Mutating a minibinder against a bacterial DUF4258 domain-containing protein

The target was a bacterial DUF4258 domain-containing protein: MKSEKINLSAHAKRVIFERNIKHKWIEDTINNPDKREPDSTDTSIEHRLKIIEEYGSRVLRVICKKNIEPTLVITTFFDRREKGKLK

The starting binder, 91 residues long, was: QQEEKEEEDIDELEDELDEIFYNTIKELKRKKEKPTPSSILKALPKKLSDLIEKYLKKGMSPDEILKIIAPKFIRFMRDVDELYYYFFNNQ

Folding the sequences together gives this model.
Amino acid sequence: MKSEKINLSAHAKRVIFERNIKHKWIEDTINNPDKREPDSTDTSIEHRLKIIEEYGSRVLRVICKKNIEPTLVITTFFDRREKGKLK
Amino acid sequence: QQEEKEEEDIDELEDELDEIFYNTIKELKRKKEKPTPSSILKALPKKLSDLIEKYLKKGMSPDEILKIIAPKFIRFMRDVDELYYYFFNNQ
Repeated sequence: MKSEKINLSAHAKRVIFERNIKHKWIEDTINNPDKREPDSTDTSIEHRLKIIEEYGSRVLRVICKKNIEPTLVITTFFDRREKGKLK
Repeated sequence: QQEEKEEEDIDELEDELDEIFYNTIKELKRKKEKPTPSSILKALPKKLSDLIEKYLKKGMSPDEILKIIAPKFIRFMRDVDELYYYFFNNQ
């Protein structure tokens, strides 16, 4: 899948603004993640991870809800523990 | 030099704080507890004290640390009803 429509929760919009996350990074992570993993507590929630090369190769973790259309981004943050571990 | 190190520490602190807030909601979901001011204030103190201690050891002042944490915590508290809806309403 090359492109998905994306909804952002009010919380996700706030985090994106506060952390100066580019919308392109969110879109790239949703549409072309480097890693996908299910949430450990809710199977309707998925984590999508992408290396953001233009921002020091930090790993952006986007947490989204799969059972809502369009796909909803619940929140996002840079996951420092994943830096250097993704392929 | 000092300012560059402090900017990196601030970015790292903010990233870790956003993750802590997510993990706090996830913990409350696991325990089947509503995300209220009371339940969040019971779940957060250890996570925040560990984070604060880390950055004190890295040389940030208590004032600098709290200037970052306090406004982000206030904004997180404003978002908890929405987060609760998406995590709990679909059970």

Nothing here was measured; every structure and every effect on binding is a prediction.

1. The first step changed binder aspartate 15 to serine. On helix 1, Asp15 had formed salt bridges with target Arg19 and Arg80 and rested against Phe78. Compared with the starting design, the mutant showed a loss of predicted affinity and was dropped. Ser15 only grazed target Arg19, Phe77 and Phe78; a short, neutral side chain probably could not replace a carboxylate between arginines.

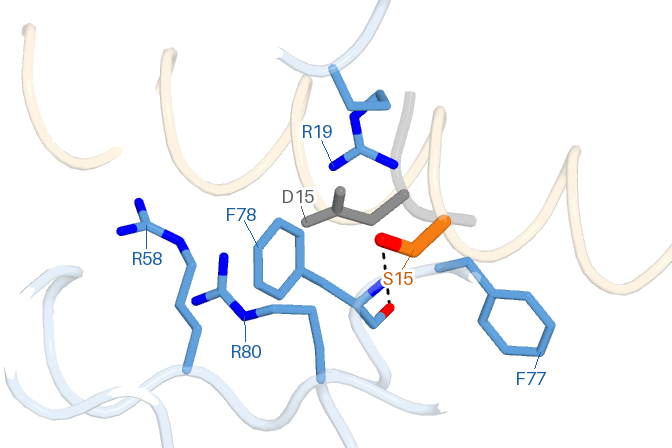
Binder aspartate 15 (old side chain, gray) to serine (new, orange), with target Arg19, Phe78 and Arg80 in blue. Each close-up shows one of several predicted models, with close polar atoms joined by dashes; the text counts only contacts that most of the models share.

2. Four helix 1 mutations came together: glutamate 12 to glutamine, glutamate 14 to serine, tyrosine 22 to asparagine and lysine 26 to asparagine. The glutamates had met target Arg80 and Arg19 respectively, Tyr22 target Asp39, His47, Ile63, Thr75 and Phe77, and Lys26 target Ser40 and Thr41. The set made predicted binding much weaker and was discarded. The binder could not be placed reliably, perhaps because it lost both acidic charge and a well-packed ring.

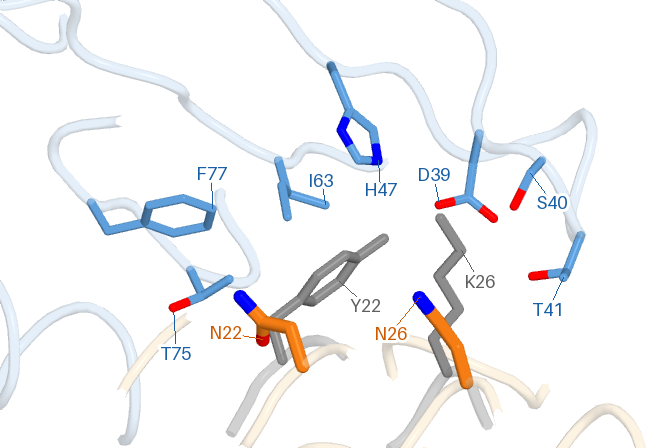
Binder tyrosine 22 and lysine 26, each to asparagine, with target Asp39, Thr41, His47 and Ile63.

3. Glutamate 16, which had no consistent target partner, became aspartate. This conservative helix 1 mutation left modelled binding about as it was and was not kept. Asp16 found no partner either, which likely explains the indifference.

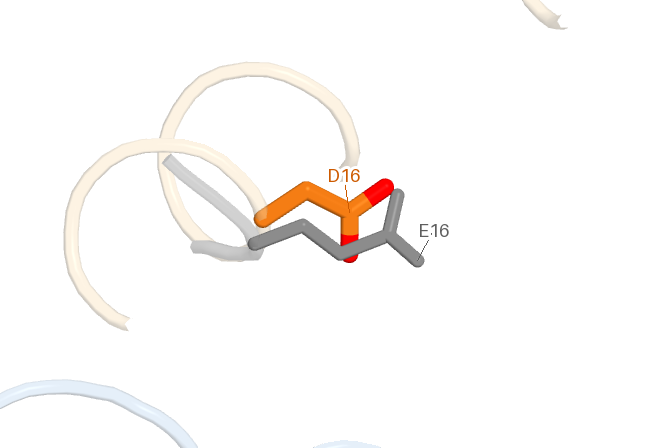
Binder glutamate 16 to aspartate, with no target residue near enough to draw.

4. Lysine 26 to serine replaced a residue that had hydrogen-bonded to target Ser40 and leaned on Thr41. With this mutation, recognition of the target was predicted to continue essentially unaltered, and lysine stayed. Ser26 merely brushed target Thr41, suggesting that the lysine's contacts contributed little.

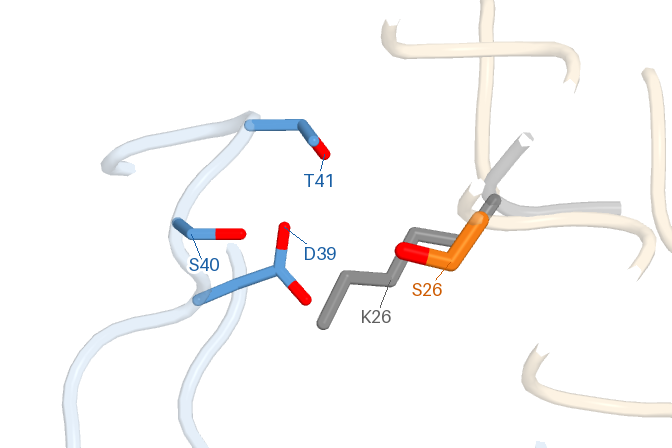
Binder lysine 26 to serine, with target Asp39, Ser40 and Thr41.

5. On helix 3, tyrosine 86 became isoleucine. Tyr86 had touched target Leu72 and shared a backbone hydrogen bond with Lys65. Computationally, the mutant bound more favorably than the starting binder, and it became the working design. Ile86 kept those contacts and added target Ile74, so a branched aliphatic side chain seemed to fit this hydrophobic strand better.

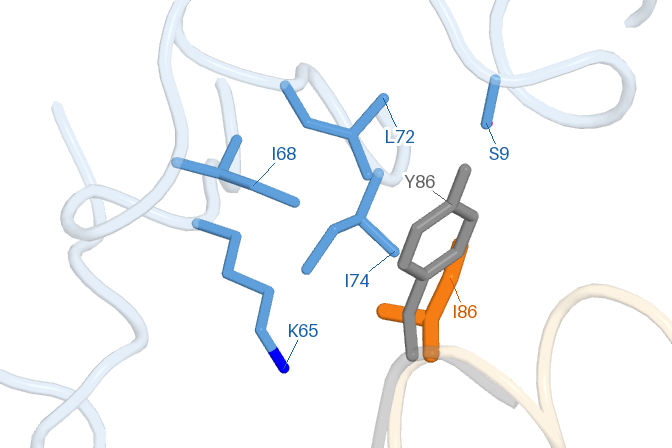
Binder tyrosine 86 to isoleucine, with target Lys65, Leu72 and Ile74.

6. This step combined aspartate 15 to serine, aspartate 18 to proline, lysine 26 to glutamine and arginine 75 to glutamate. Asp15 had bridged target Arg19 and Arg80, Asp18 had touched target Phe77, and Lys26 and Arg75 had paired with target Asp39 and Glu18 respectively. Against the working design, the variant showed a large loss of predicted affinity and was rejected. Those salt bridges disappeared, and Glu75 faced the like charge of target Glu18. Pro18 still touched target Phe77 but may have strained helix 1.

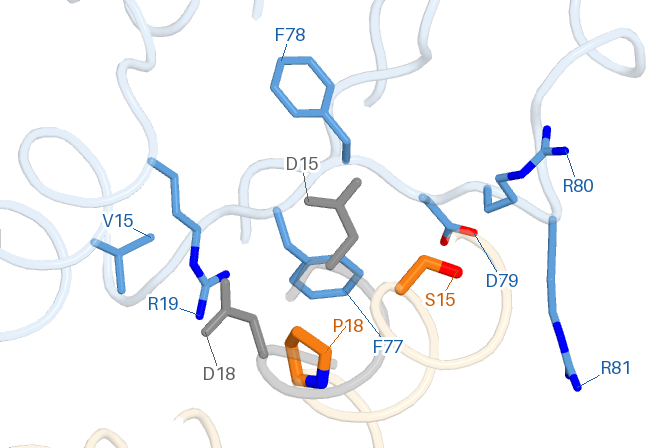
Binder aspartate 15 to serine and aspartate 18 to proline, with target Arg19, Phe77 and Arg80.

7. Glutamate 19 to arginine came with tyrosine 22 to phenylalanine. Glu19 had lain against target Phe77, paired with Arg81 but near Asp79; Tyr22 had hydrogen-bonded to target Asp39 and His47. The pair made predicted binding stronger and was carried forward. Binder Arg19 lay along target Phe77 and the like-charged Arg81, while Phe22 lost the hydrogen bonds but stayed against target His47, Ile63 and Thr75. Relief of repulsion from target Asp79 may have helped, though neither mutation was tested alone.

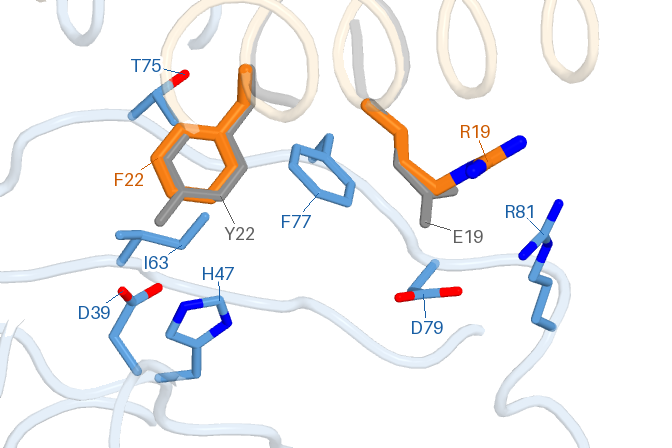
Binder tyrosine 22 to phenylalanine and glutamate 19 to arginine, with target His47, Ile63, Phe77, Asp79 and Arg81.

8. Next came glutamate 8 to glutamine, lysine 29 to tyrosine, aspartate 79 to glutamine and asparagine 89 to glutamate. Glu8 had paired with target Arg58 and Arg80, Lys29 with target Asp42, and binder Asp79 with target Arg14 and His11; Asn89 had skimmed target Lys65. These scattered mutations greatly weakened modelled binding and were abandoned. No dependable complex emerged, plausibly because several salt bridges were removed at once.

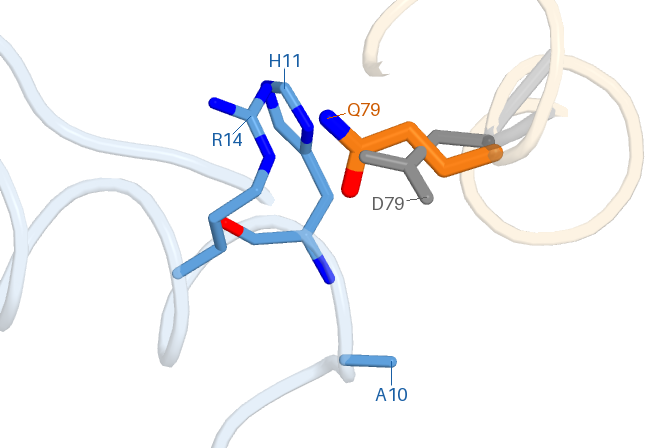
Binder aspartate 79 to glutamine, overlaid on the earlier pose, with target Ala10, His11 and Arg14.

9. Helix 3 received phenylalanine 76 to alanine and glutamate 82 to phenylalanine. Phe76 had made no lasting target contact, whereas Glu82 had hydrogen-bonded to the backbone of target Ala10 and His11. With both changed, predicted recognition deteriorated, and neither was kept. Phe82 touched only target Ser9. The carboxylate had probably capped the start of that target helix, as a ring cannot, although Ala76 may also have loosened the binder's fold.

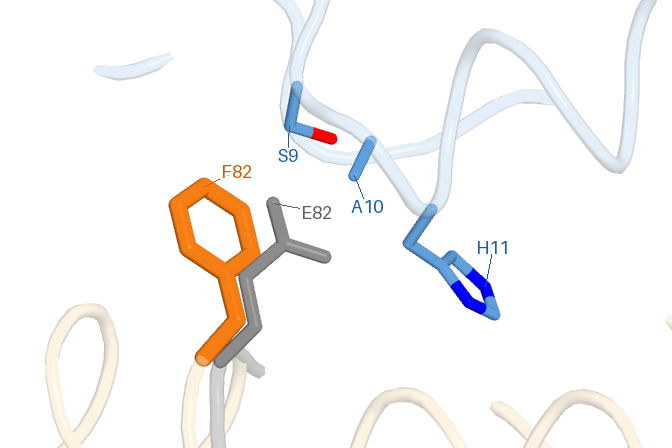
Binder glutamate 82 to phenylalanine, with target Ser9, Ala10 and His11.

10. The mutations here were lysine 29 to isoleucine, aspartate 79 to methionine, glutamate 82 to histidine and asparagine 90 to aspartate. Lys29 had paired with target Asp42, the two acids had held target Ser9, Ala10, His11 and Arg14, and Asn90 had hardly reached the target. Computationally, this variant bound far less favorably than the working design and was set aside. Its placement was uncertain, but losing both helix 3 carboxylates was a plausible cause.

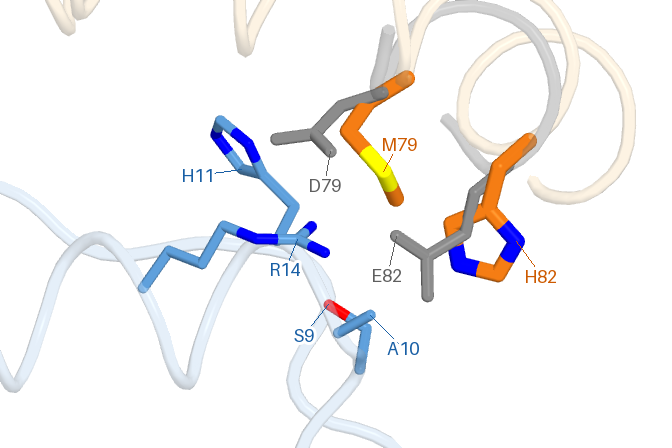
Binder glutamate 82 to histidine and aspartate 79 to methionine, with target Ser9, Ala10, His11 and Arg14.

11. Asparagine 90, a loop residue in glancing contact with target Asp42 and Lys65, became tyrosine. Relative to the working design, the mutant lost predicted affinity, so asparagine remained. Tyr90 lay against target Lys65 and Ile68, with backbone hydrogen bonds to Ser44 and Lys65. These richer contacts did not explain the loss.

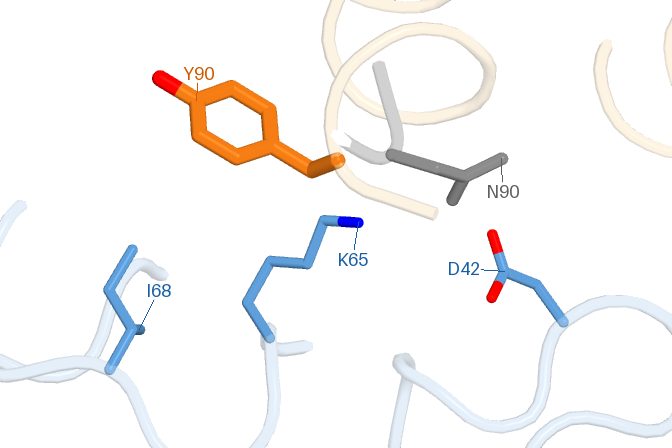
Binder asparagine 90 to tyrosine, with target Asp42, Lys65 and Ile68.

12. This step joined glutamine 1 to serine, proline 45 to lysine, lysine 54 to tyrosine and phenylalanine 87 to valine. Only Phe87 had consistently touched the target, at Ile45. Together they made predicted binding stronger, and all entered the working design. Val87 kept target Ile45, which binder Phe22 now reached too, and gained a backbone hydrogen bond with target Lys65. The smaller side chain may have allowed closer seating, or removing proline may have steadied helix 2; the credit could not be assigned.

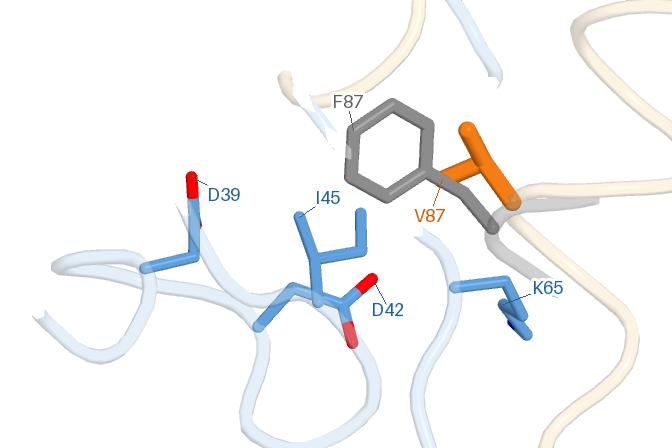
Binder phenylalanine 87 to valine, with target Asp42, Ile45 and Lys65.

13. Aspartate 15 to lysine was combined with arginine 30 to proline, arginine 75 to tyrosine and leucine 83 to asparagine. Asp15 had paired with target Arg19 and Arg80, and Arg75 with target Glu18; Leu83 had touched target His11, while Arg30 had no regular partner. These helical substitutions sharply weakened modelled binding and were rejected. No trustworthy arrangement was found. A lysine facing arginines and a proline within a helix were both likely liabilities.

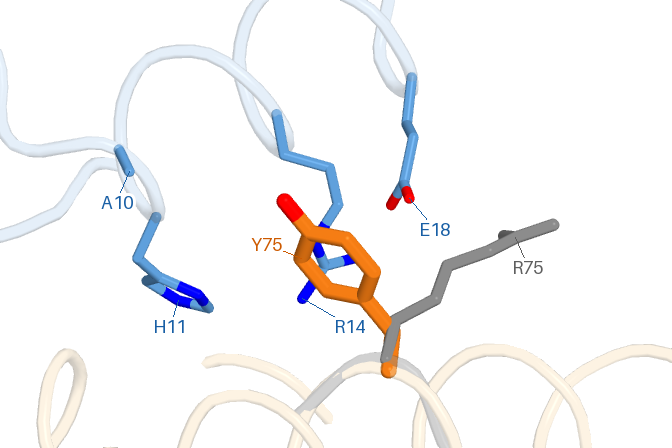
Binder arginine 75 to tyrosine, overlaid on the earlier pose, with target Arg14 and Glu18.

14. Aspartate 18, which had rested on target Phe77, became asparagine. With this mutation, predicted recognition improved, and the working design took it up. Asn18 touched target Val15 as well as Phe77, and binder Asp15 gained a hydrogen bond to the backbone of target Phe78, although binder Asp11, Glu14 and Asp15 lost salt bridges to target Arg58, Arg19 and Arg80 respectively. A neutral amide was probably easier to bury against this hydrophobic patch.

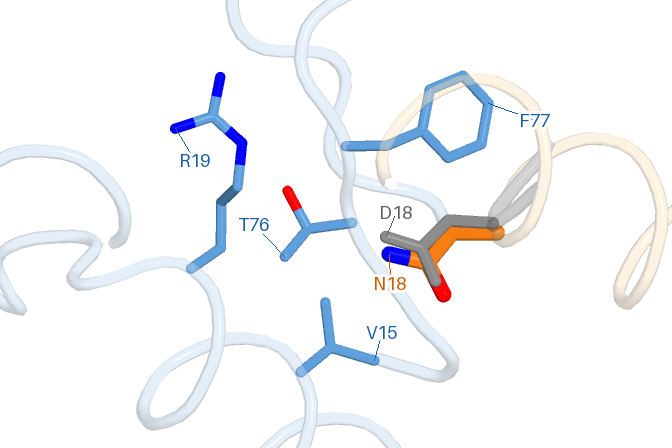
Binder aspartate 18 to asparagine, with target Val15, Arg19 and Phe77.

15. Then came lysine 29 to leucine, arginine 30 to lysine, aspartate 79 to glutamate and valine 87 to glutamate. Lys29 had engaged target Asp42, binder Asp79 target His11 and Arg14, and Val87 target Ile45 and Lys65; Arg30 had no steady partner. Computationally, the variant bound much less favorably than the working design and was dropped. Glu79 preserved the aspartate's contacts and Lys30 grazed target Thr41, but Leu29 lost target Asp42 and Glu87 lost target Ile45, making these last two mutations the likelier causes.

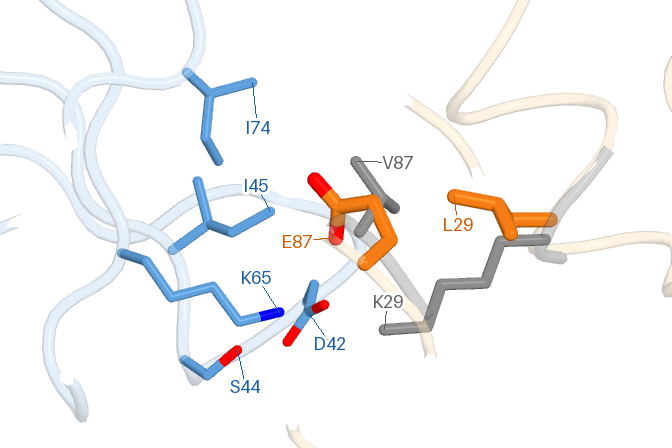
Binder valine 87 to glutamate and lysine 29 to leucine, with target Asp42, Ile45 and Lys65.

16. This step brought glutamate 14 to histidine, glutamate 16 to glycine, arginine 19 to tryptophan and valine 87 to arginine. Glu14 had touched target Arg19, and Val87 target Ile45; binder Glu16 and Arg19 had by now paired with target Arg81 and Asp79 respectively. Beside the working design, the variant showed a steep fall in predicted affinity and was discarded. It could not be positioned with confidence. Lost charge pairs, a helix-loosening glycine and a charge beside target Ile45 could all have contributed.

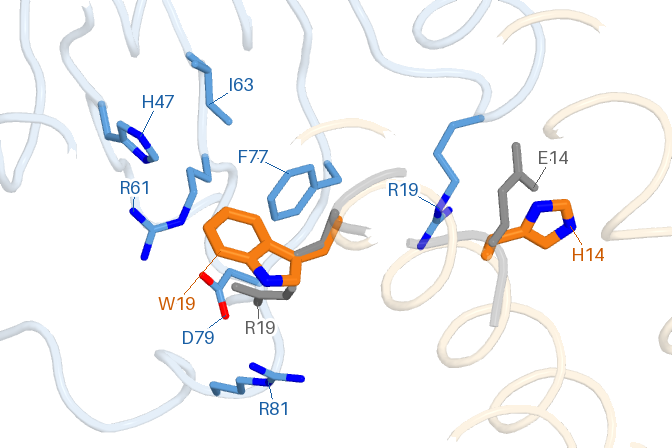
Binder arginine 19 to tryptophan and glutamate 14 to histidine, overlaid on the earlier pose, with target Arg19, Phe77, Asp79 and Arg81.

17. Glutamate 14 to isoleucine altered a residue that had lain against target Arg19, near the like-charged Glu18. The mutation made predicted binding much weaker and was not kept. Ile14 held no stable contact, and binder Asp11, Glu16 and Asn18 lost contacts with target Arg19, Arg81 and Val15 respectively. The glutamate may have helped seat this whole stretch of helix 1.

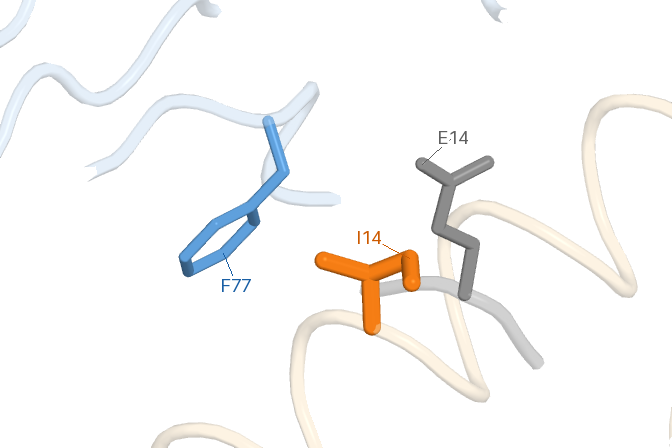
Binder glutamate 14 to isoleucine, with the earlier binder overlaid on the new pose and target Phe77 drawn.

The best design came from step 14 and was predicted to bind far better than the start, with a confidently modelled interface. It carried Ser1, Asn18, Arg19, Phe22, Lys45, Tyr54, Ile86 and Val87: SQEEKEEEDIDELEDELNRIFFNTIKELKRKKEKPTPSSILKALKKKLSDLIEYYLKKGMSPDEILKIIAPKFIRFMRDVDELYYIVFNNQ

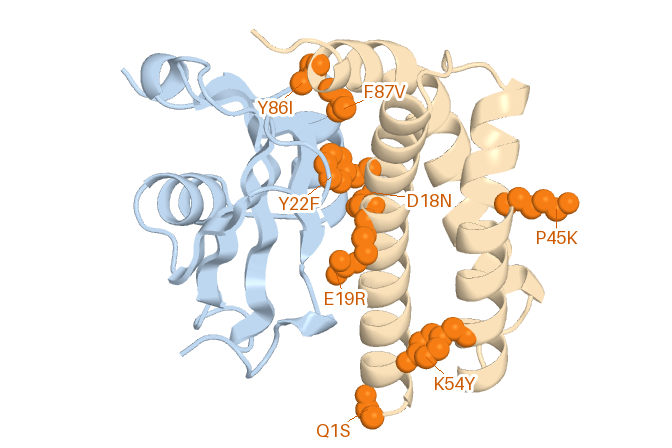
The whole final complex, with the target pale blue, the binder pale orange and the mutated side chains as orange spheres.

The predictions favored two helices presenting hydrophobic residues flanked by matched charges. On helix 1, that meant acids at 11, 12, 14 and 15 facing target Arg19 and Arg80, with single mutations supporting Glu14 and Asp15, and a neutral amide at 18 against target Val15 and Phe77. Arginine at 19 near target Asp79 and phenylalanine at 22 against target Ile45, Ile63, Ile74 and Thr75 were favored as a pair. Binder Lys29 stayed paired with target Asp42, while position 26 tolerated serine.

On helix 3, the predictions favored isoleucine at 86 against target Leu72 and Ile74. Less directly, from contacts and grouped mutations, they favored bases at 72 and 75 for target Glu18, an acid at 79 for target His11 and Arg14, glutamate at 82 for the backbone of target Ala10 and His11, leucine at 83 against target His11, and a compact hydrophobic residue at 87 for target Ile45. They disfavored serine at 15, isoleucine at 14 and tyrosine at 90, along with combinations that stripped several charge pairs, put proline in helix 1 or placed a charge at 87.